# Fitting a nanobody to a charged patch on glutathione peroxidase

The target, a glutathione peroxidase from Nitrobacteraceae, presents a mixed chemical problem. Its site combines hydrophobic side chains with exposed backbone, acids and bases, so a binder must bury nonpolar surface while finding partners for the polar groups it covers.

Target sequence: MSDELPDRLSTDPRSPYYDAKLLERDIGIRFKGVEKTNVEEYCVSEGWVRMSVGSAKDRHGNPVTMKFSGPVEPYFKS

Starting nanobody: QVQLVESGGGLVRPGGSLRLSCAASGSSVSISDMGWYRQAPGKQRELVARIFTGGITDYADSVKGRFTISRDNAKNAVYLQMNSLKPEDTAVYYCNARLSGIRGHKYWGQGTQVTVSS

All structures and outcomes here come from computation, and none has been confirmed by experiment. Numbering runs sequentially along each chain and follows no antibody scheme. Each variant is built on, and compared with, the incumbent, the best design so far.

## Lysine 106 to glutamate

The binder's Lys106, in CDR3, hydrogen-bonds to the backbone of target Leu23 and Arg25 and rests against Glu24. With this change, binding is expected to fall sharply relative to the incumbent. No reliable complex emerges. Glutamate cannot donate those hydrogen bonds, and it probably repels Glu24.

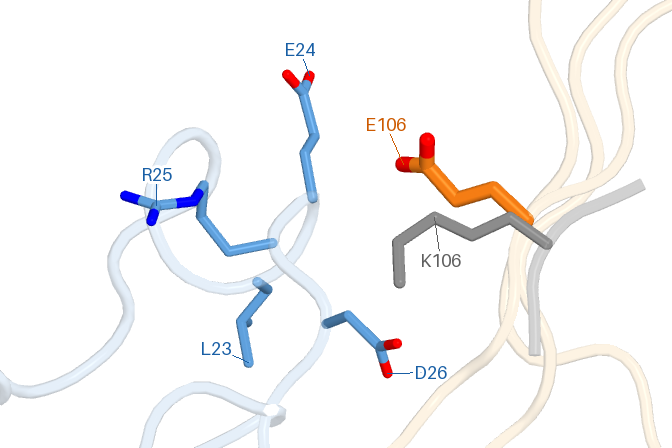
Lysine 106 to glutamate near target Leu23, Glu24 and Arg25, with the old side chain gray, the new one orange and target residues blue. In every panel, a dashed line is a polar contact in that particular model; only those that persist from model to model count as bonds in the text.

## Phenylalanine 52 to proline, threonine 53 to valine

In CDR2, Phe52 lies against target Pro13 and Tyr18, while Thr53 grazes Gly61. The prediction for this pair is a setback. Val53 settles against Gly61, but Pro52 makes no lasting contact. The binder's Ile56 also leaves target Pro13 and Arg14, and Lys106 loses its bond to Leu23. Proline may distort the loop, though neither change is tested alone.

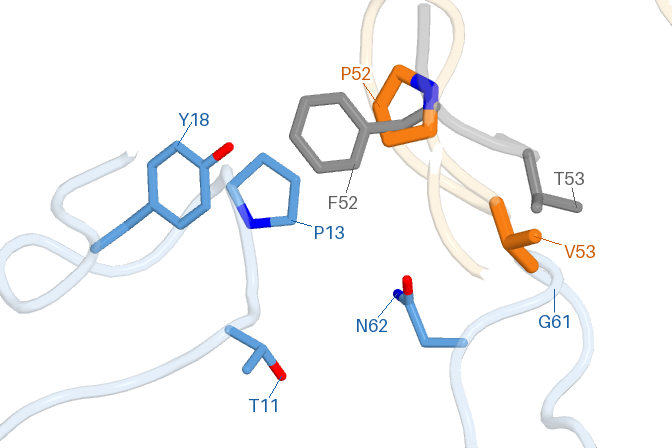
Phenylalanine 52 to proline and threonine 53 to valine, with target Pro13, Tyr18 and Gly61.

## Glycine 54 to aspartate, lysine 106 to glutamate

Gly54 in CDR2 just brushes target His60, and Lys106 holds the backbone around Glu24. The bottom line is much poorer predicted binding, with no trustworthy placement of the nanobody. Glu106 does this by itself, so little can be learned about Asp54.

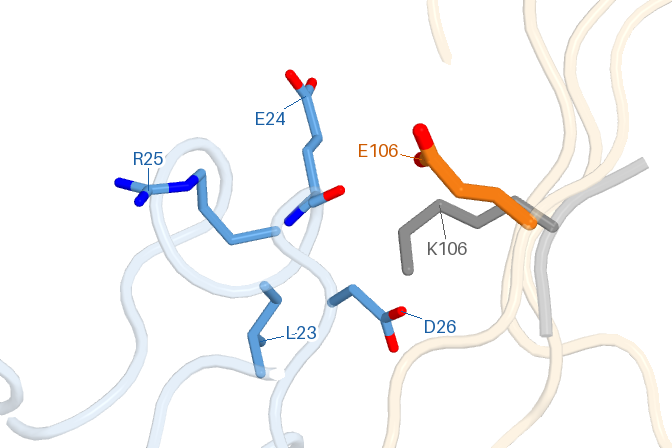
Lysine 106 to glutamate beside target Leu23, Glu24, Arg25 and Asp26.

## Phenylalanine 52 to histidine

Phe52 offers target Pro13 and Tyr18 a nonpolar ring. The histidine variant outperforms the incumbent in predicted binding and replaces it. His52 gives up Tyr18, keeps Pro13 and adds a hydrogen bond to target Asn62. A ring that both packs and hydrogen-bonds seems to suit this partly polar spot.

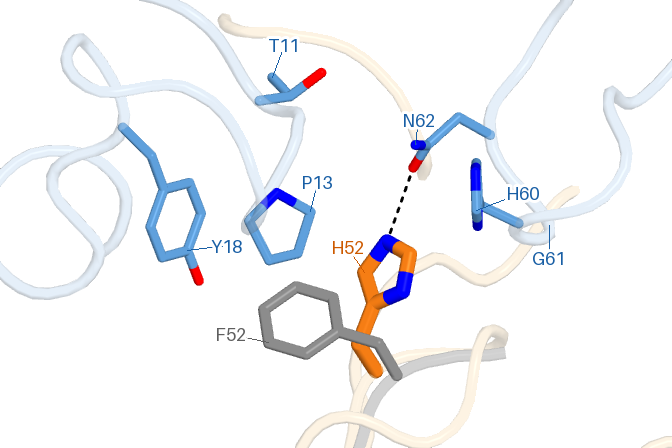
Phenylalanine 52 to histidine among target Pro13, Tyr18 and Asn62.

## Serine 30 to aspartate

Ser30, in CDR1, hydrogen-bonds to target Lys57. For aspartate, predicted binding is higher, and the change is carried forward. The contact becomes a salt bridge, which likely adds charge attraction at little cost in size.

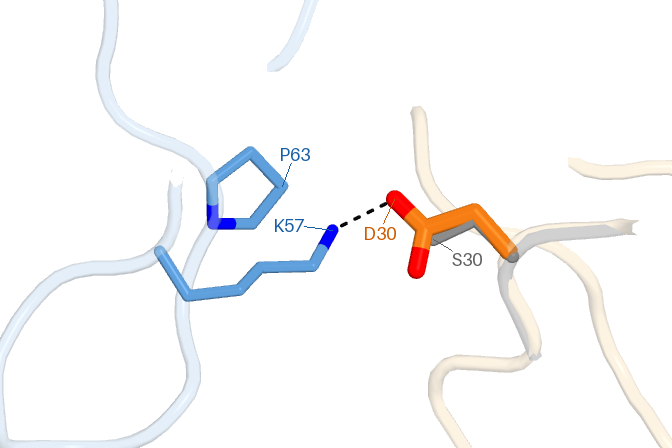
Serine 30 to aspartate near target Lys57 and Pro63.

## Glycine 101 to tyrosine, isoleucine 102 to tyrosine

In CDR3, Gly101 makes a backbone hydrogen bond to target Glu40. Ile102 nestles among target Leu9, Thr11, Leu23, Ile27, Ile29 and the strand from Val39 to Tyr42, pairing its backbone with that of Val39. With both tyrosines in place, binding is expected to decrease greatly. The complex cannot be placed with confidence, perhaps because this snug region has no room for the rings.

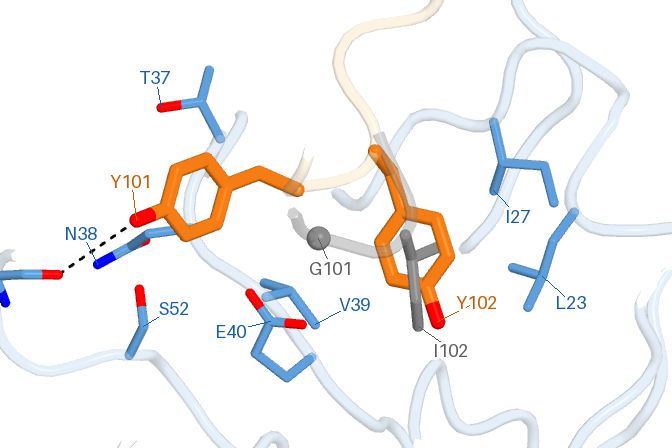
Glycine 101 and isoleucine 102 to tyrosine, with target Leu23, Ile27, Val39 and Glu40.

## Aspartate 30 to asparagine, threonine 53 to arginine

Asp30 forms the salt bridge with target Lys57, and Thr53 now rests on Gly61. In sum, the pair is a predicted improvement and becomes the incumbent. Asn30 hardly reaches Lys57, but Arg53 lies along both Lys57 and Gly61. Its long side chain may repay the lost bridge through packing, although the two effects are not separated here.

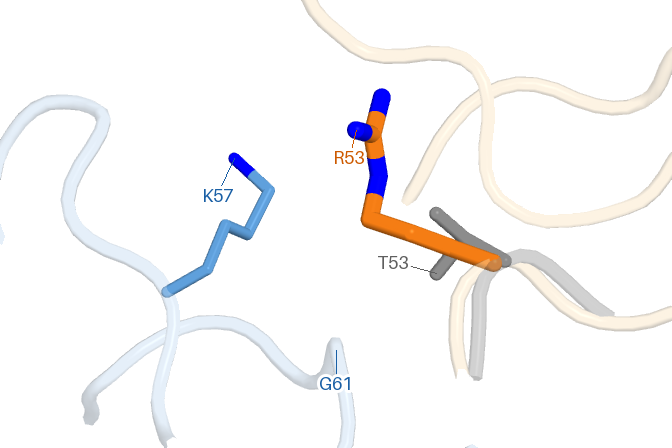
Threonine 53 to arginine beside target Lys57 and Gly61.

## Arginine 50 to histidine, glycine 101 to leucine

Arg50 in CDR2 forms a salt bridge with target Glu24, and the Gly101 backbone bonds to Glu40. The computed verdict is far poorer binding, and no dependable complex forms. Histidine is shorter than arginine and mostly neutral, while leucine adds bulk where there was no side chain. Either could be responsible.

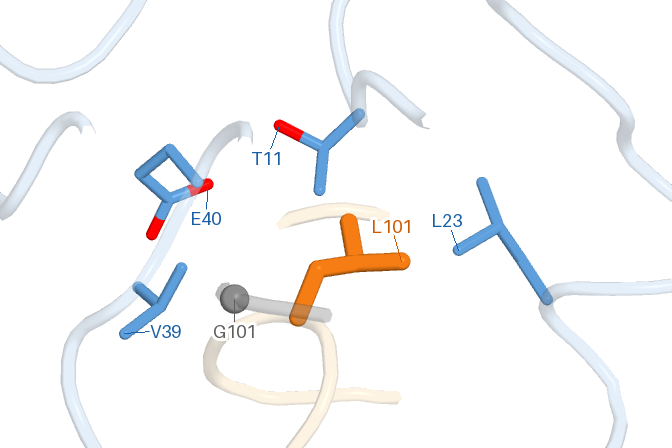
Glycine 101 to leucine near target Thr11, Leu23, Val39 and Glu40.

## Asparagine 30 to tryptophan

Asn30 has only a glancing contact with target Lys57. The tryptophan variant is predicted to underperform the incumbent by a wide margin. Trp30 covers Lys57 and Gly61 and hydrogen-bonds to the Gly61 backbone, but the binder's Arg53 loses both residues. The two large side chains appear to compete for one surface.

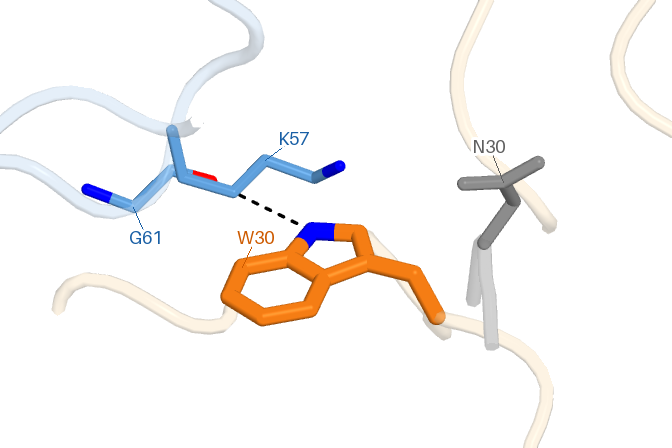
Asparagine 30 to tryptophan with target Lys57 and Gly61.

## Lysine 106 to glutamate, alongside His52, Asn30 and Arg53

In this incumbent, Lys106 still bonds to the backbone of target Leu23 and Arg25. For glutamate, predicted binding is much lower. Glu106 finds no stable partner, and although the binder's Arg98 picks up Leu23, framework Tyr37 loses its packing on target Glu24 and Ile102 loses Thr11. The charge reversal seems to unsettle neighboring contacts too.

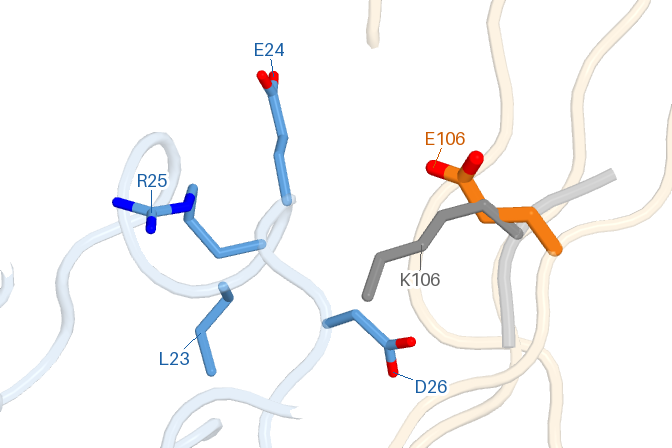
Lysine 106 to glutamate with the target stretch from Leu23 to Asp26.

## Arginine 103 to leucine

Arg103 in CDR3 bridges to target Glu35 and leans on Thr37, but sits near the positive Lys77. With leucine, binding is expected to stay about level, and the incumbent stands. Leu103 packs against Thr37 and Lys77. Losing an attraction and a repulsion together plausibly cancels out.

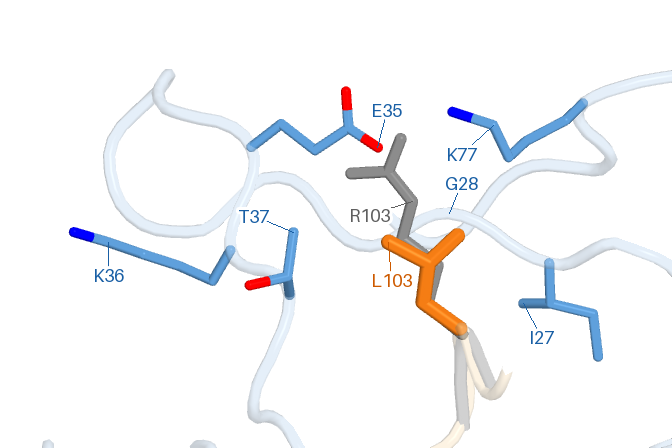
Arginine 103 to leucine near target Glu35, Thr37 and Lys77.

## Isoleucine 102 to proline, arginine 103 to histidine

Ile102 fills the target's hydrophobic pocket and pairs with the Val39 backbone, while Arg103 reaches Glu35. The predicted result is a major setback, with no credible binding arrangement. Proline lacks a backbone NH and isoleucine's reach. Since position 103 tolerates leucine, Pro102 is the likelier cause, though this is unproven.

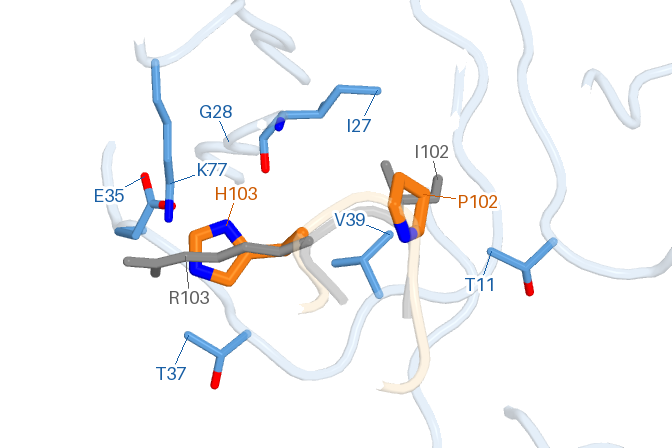
Isoleucine 102 to proline and arginine 103 to histidine, with target Ile27, Glu35, Val39 and Lys77.

## Isoleucine 31 to asparagine, glycine 54 to aspartate

Ile31 in CDR1 makes no consistent contact, and Gly54 skims target His60 and Gly61. The bottom line is far weaker predicted binding. Asn31 hydrogen-bonds to target Lys57, and Asp54 bridges to Arg14 but approaches the negative Asp12. The binder's Arg53 abandons Lys57 and Gly61 for Glu40 and Pro63, and its Tyr37 loses the hydrogen bond to Glu24. The rearrangement apparently costs more than the new bonds return.

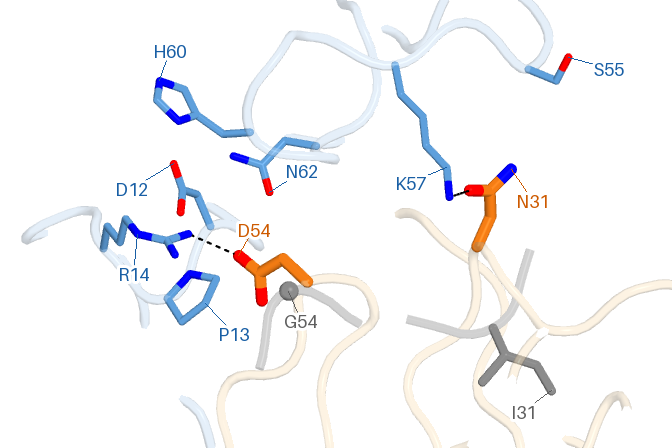
Isoleucine 31 to asparagine and glycine 54 to aspartate, with target Asp12, Arg14, Lys57 and His60.

## Glycine 54 to glutamate

Gly54, having no side chain, only skirts target His60 and Gly61. This variant's predicted binding falls far short of the incumbent's. Glu54 bridges to target Arg14, packs on His60 and Asn62 and hydrogen-bonds to Asn62, yet it too sits near Asp12. The binder's Arg53 loses Lys57, and Ile102 loses Thr11. Repulsion from Asp12, or the loss of glycine's flexibility, could explain the trouble with both acids.

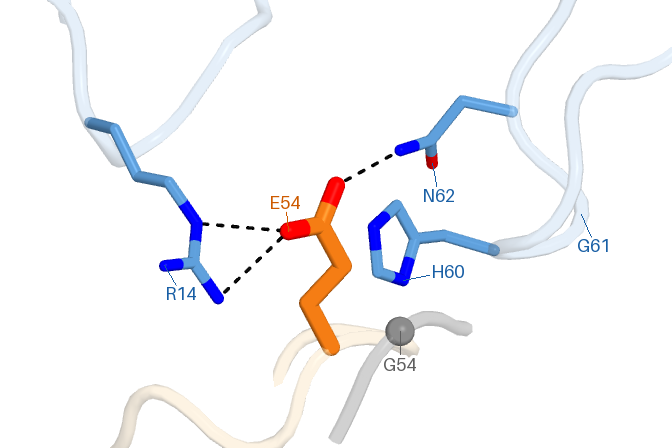
Glycine 54 to glutamate near target Arg14, His60 and Asn62.

## Asparagine 30 to aspartate, arginine 103 to serine

Asn30 scarcely meets target Lys57, and Arg103 lies between Glu35 and Lys77. For this pair, predicted binding is higher, making it the new incumbent. Asp30 restores the Lys57 salt bridge, Ser103 hydrogen-bonds to the backbone of target Ile27, and the binder's Arg53 gains a bond to the Gly61 backbone. Serine also removes the repulsion from Lys77. Either change, or both, may supply the gain.

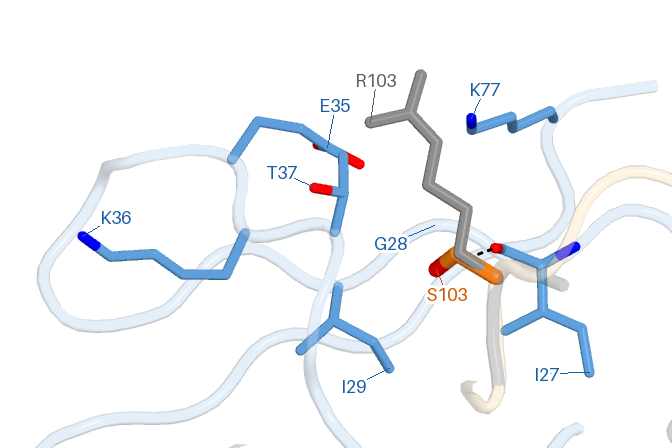
Arginine 103 to serine with target Ile27, Glu35 and Lys77.

## Serine 103 to tryptophan

Ser103 bonds to the backbone of target Ile27. With tryptophan, binding is expected to decrease relative to the incumbent. Trp103 spreads over target Gly28, Glu35, Thr37 and Lys77 but forfeits that bond. As with leucine, nonpolar bulk seems to earn little on this polar surface.

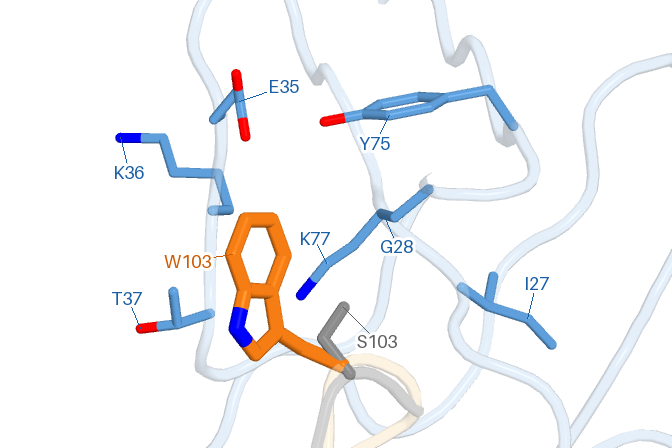
Serine 103 to tryptophan among target Ile27, Gly28, Glu35, Thr37 and Lys77.

## Aspartate 30 to lysine, isoleucine 56 to threonine

Asp30 pairs with target Lys57, and Ile56 in CDR2 covers Pro13 and Arg14. Together the changes amount to a predicted setback. Lys30 holds no contact, Thr56 keeps only Pro13, and Arg53 loses its bond to the Gly61 backbone. Both charge reversal and reduced packing may contribute.

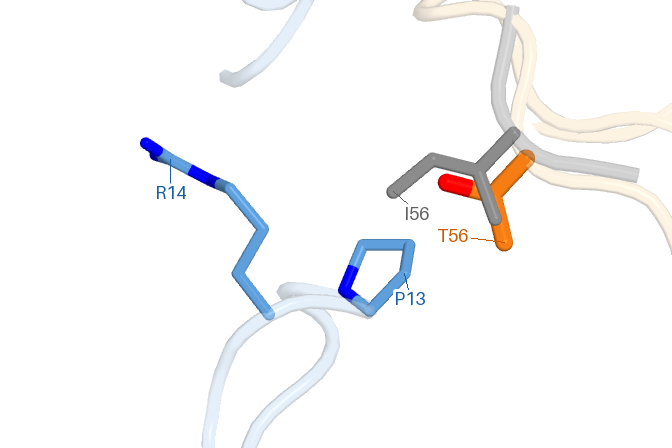
Isoleucine 56 to threonine beside target Pro13 and Arg14.

## Arginine 53 to threonine

Arg53 lies along target Lys57, despite their like charges, and both packs on Gly61 and bonds to its backbone. The computed verdict on threonine is poorer binding. Thr53 retains only the packing on Gly61. This single change suggests that arginine's reach and hydrogen bond outweigh the repulsion.

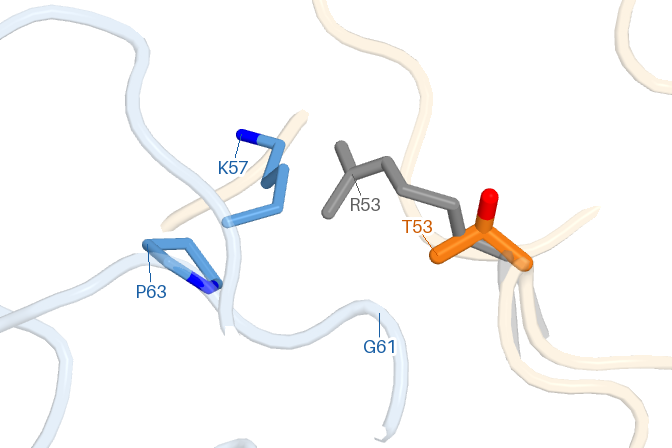
Arginine 53 to threonine near target Lys57, Gly61 and Pro63.

## The resulting design

The best design carries serine 30 to aspartate, phenylalanine 52 to histidine, threonine 53 to arginine and arginine 103 to serine. It is predicted to bind far better than the starting nanobody, with a confidently modelled interface.

Final sequence: QVQLVESGGGLVRPGGSLRLSCAASGSSVDISDMGWYRQAPGKQRELVARIHRGGITDYADSVKGRFTISRDNAKNAVYLQMNSLKPEDTAVYYCNARLSGISGHKYWGQGTQVTVSS

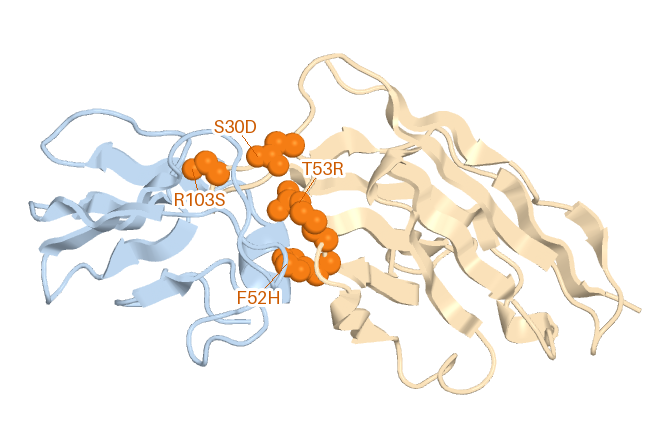
The whole final complex, with the target pale blue, the binder pale orange and side chains that differ from the start as orange spheres.

## What this target wants

The predictions favor keeping the binder's Ile102 in the hydrophobic pocket, with Gly101 beside it and their backbones bonded to target Val39 and Glu40, although neither is changed alone. Around target Glu24 they favor hydrogen-bond donors and positive charge: Tyr37, Arg50 and, on the clearest evidence, Lys106.

Elsewhere on the binder, they favor a small acid at 30 for target Lys57, a polar ring at 52 for Pro13 and Asn62, and arginine at 53 to span Lys57 and Gly61. The best design also keeps a hydrophobic Ile56 over Pro13 and Arg14, and places a small polar serine at 103 for the Ile27 backbone.

They disfavor acids at 54 and 106, tryptophan at 30 and 103 and, on evidence from paired changes only, proline at 52 or 102 and added bulk at 101 or 102. A new contact is worth judging by what it displaces, since several variants gain bonds yet lose predicted binding.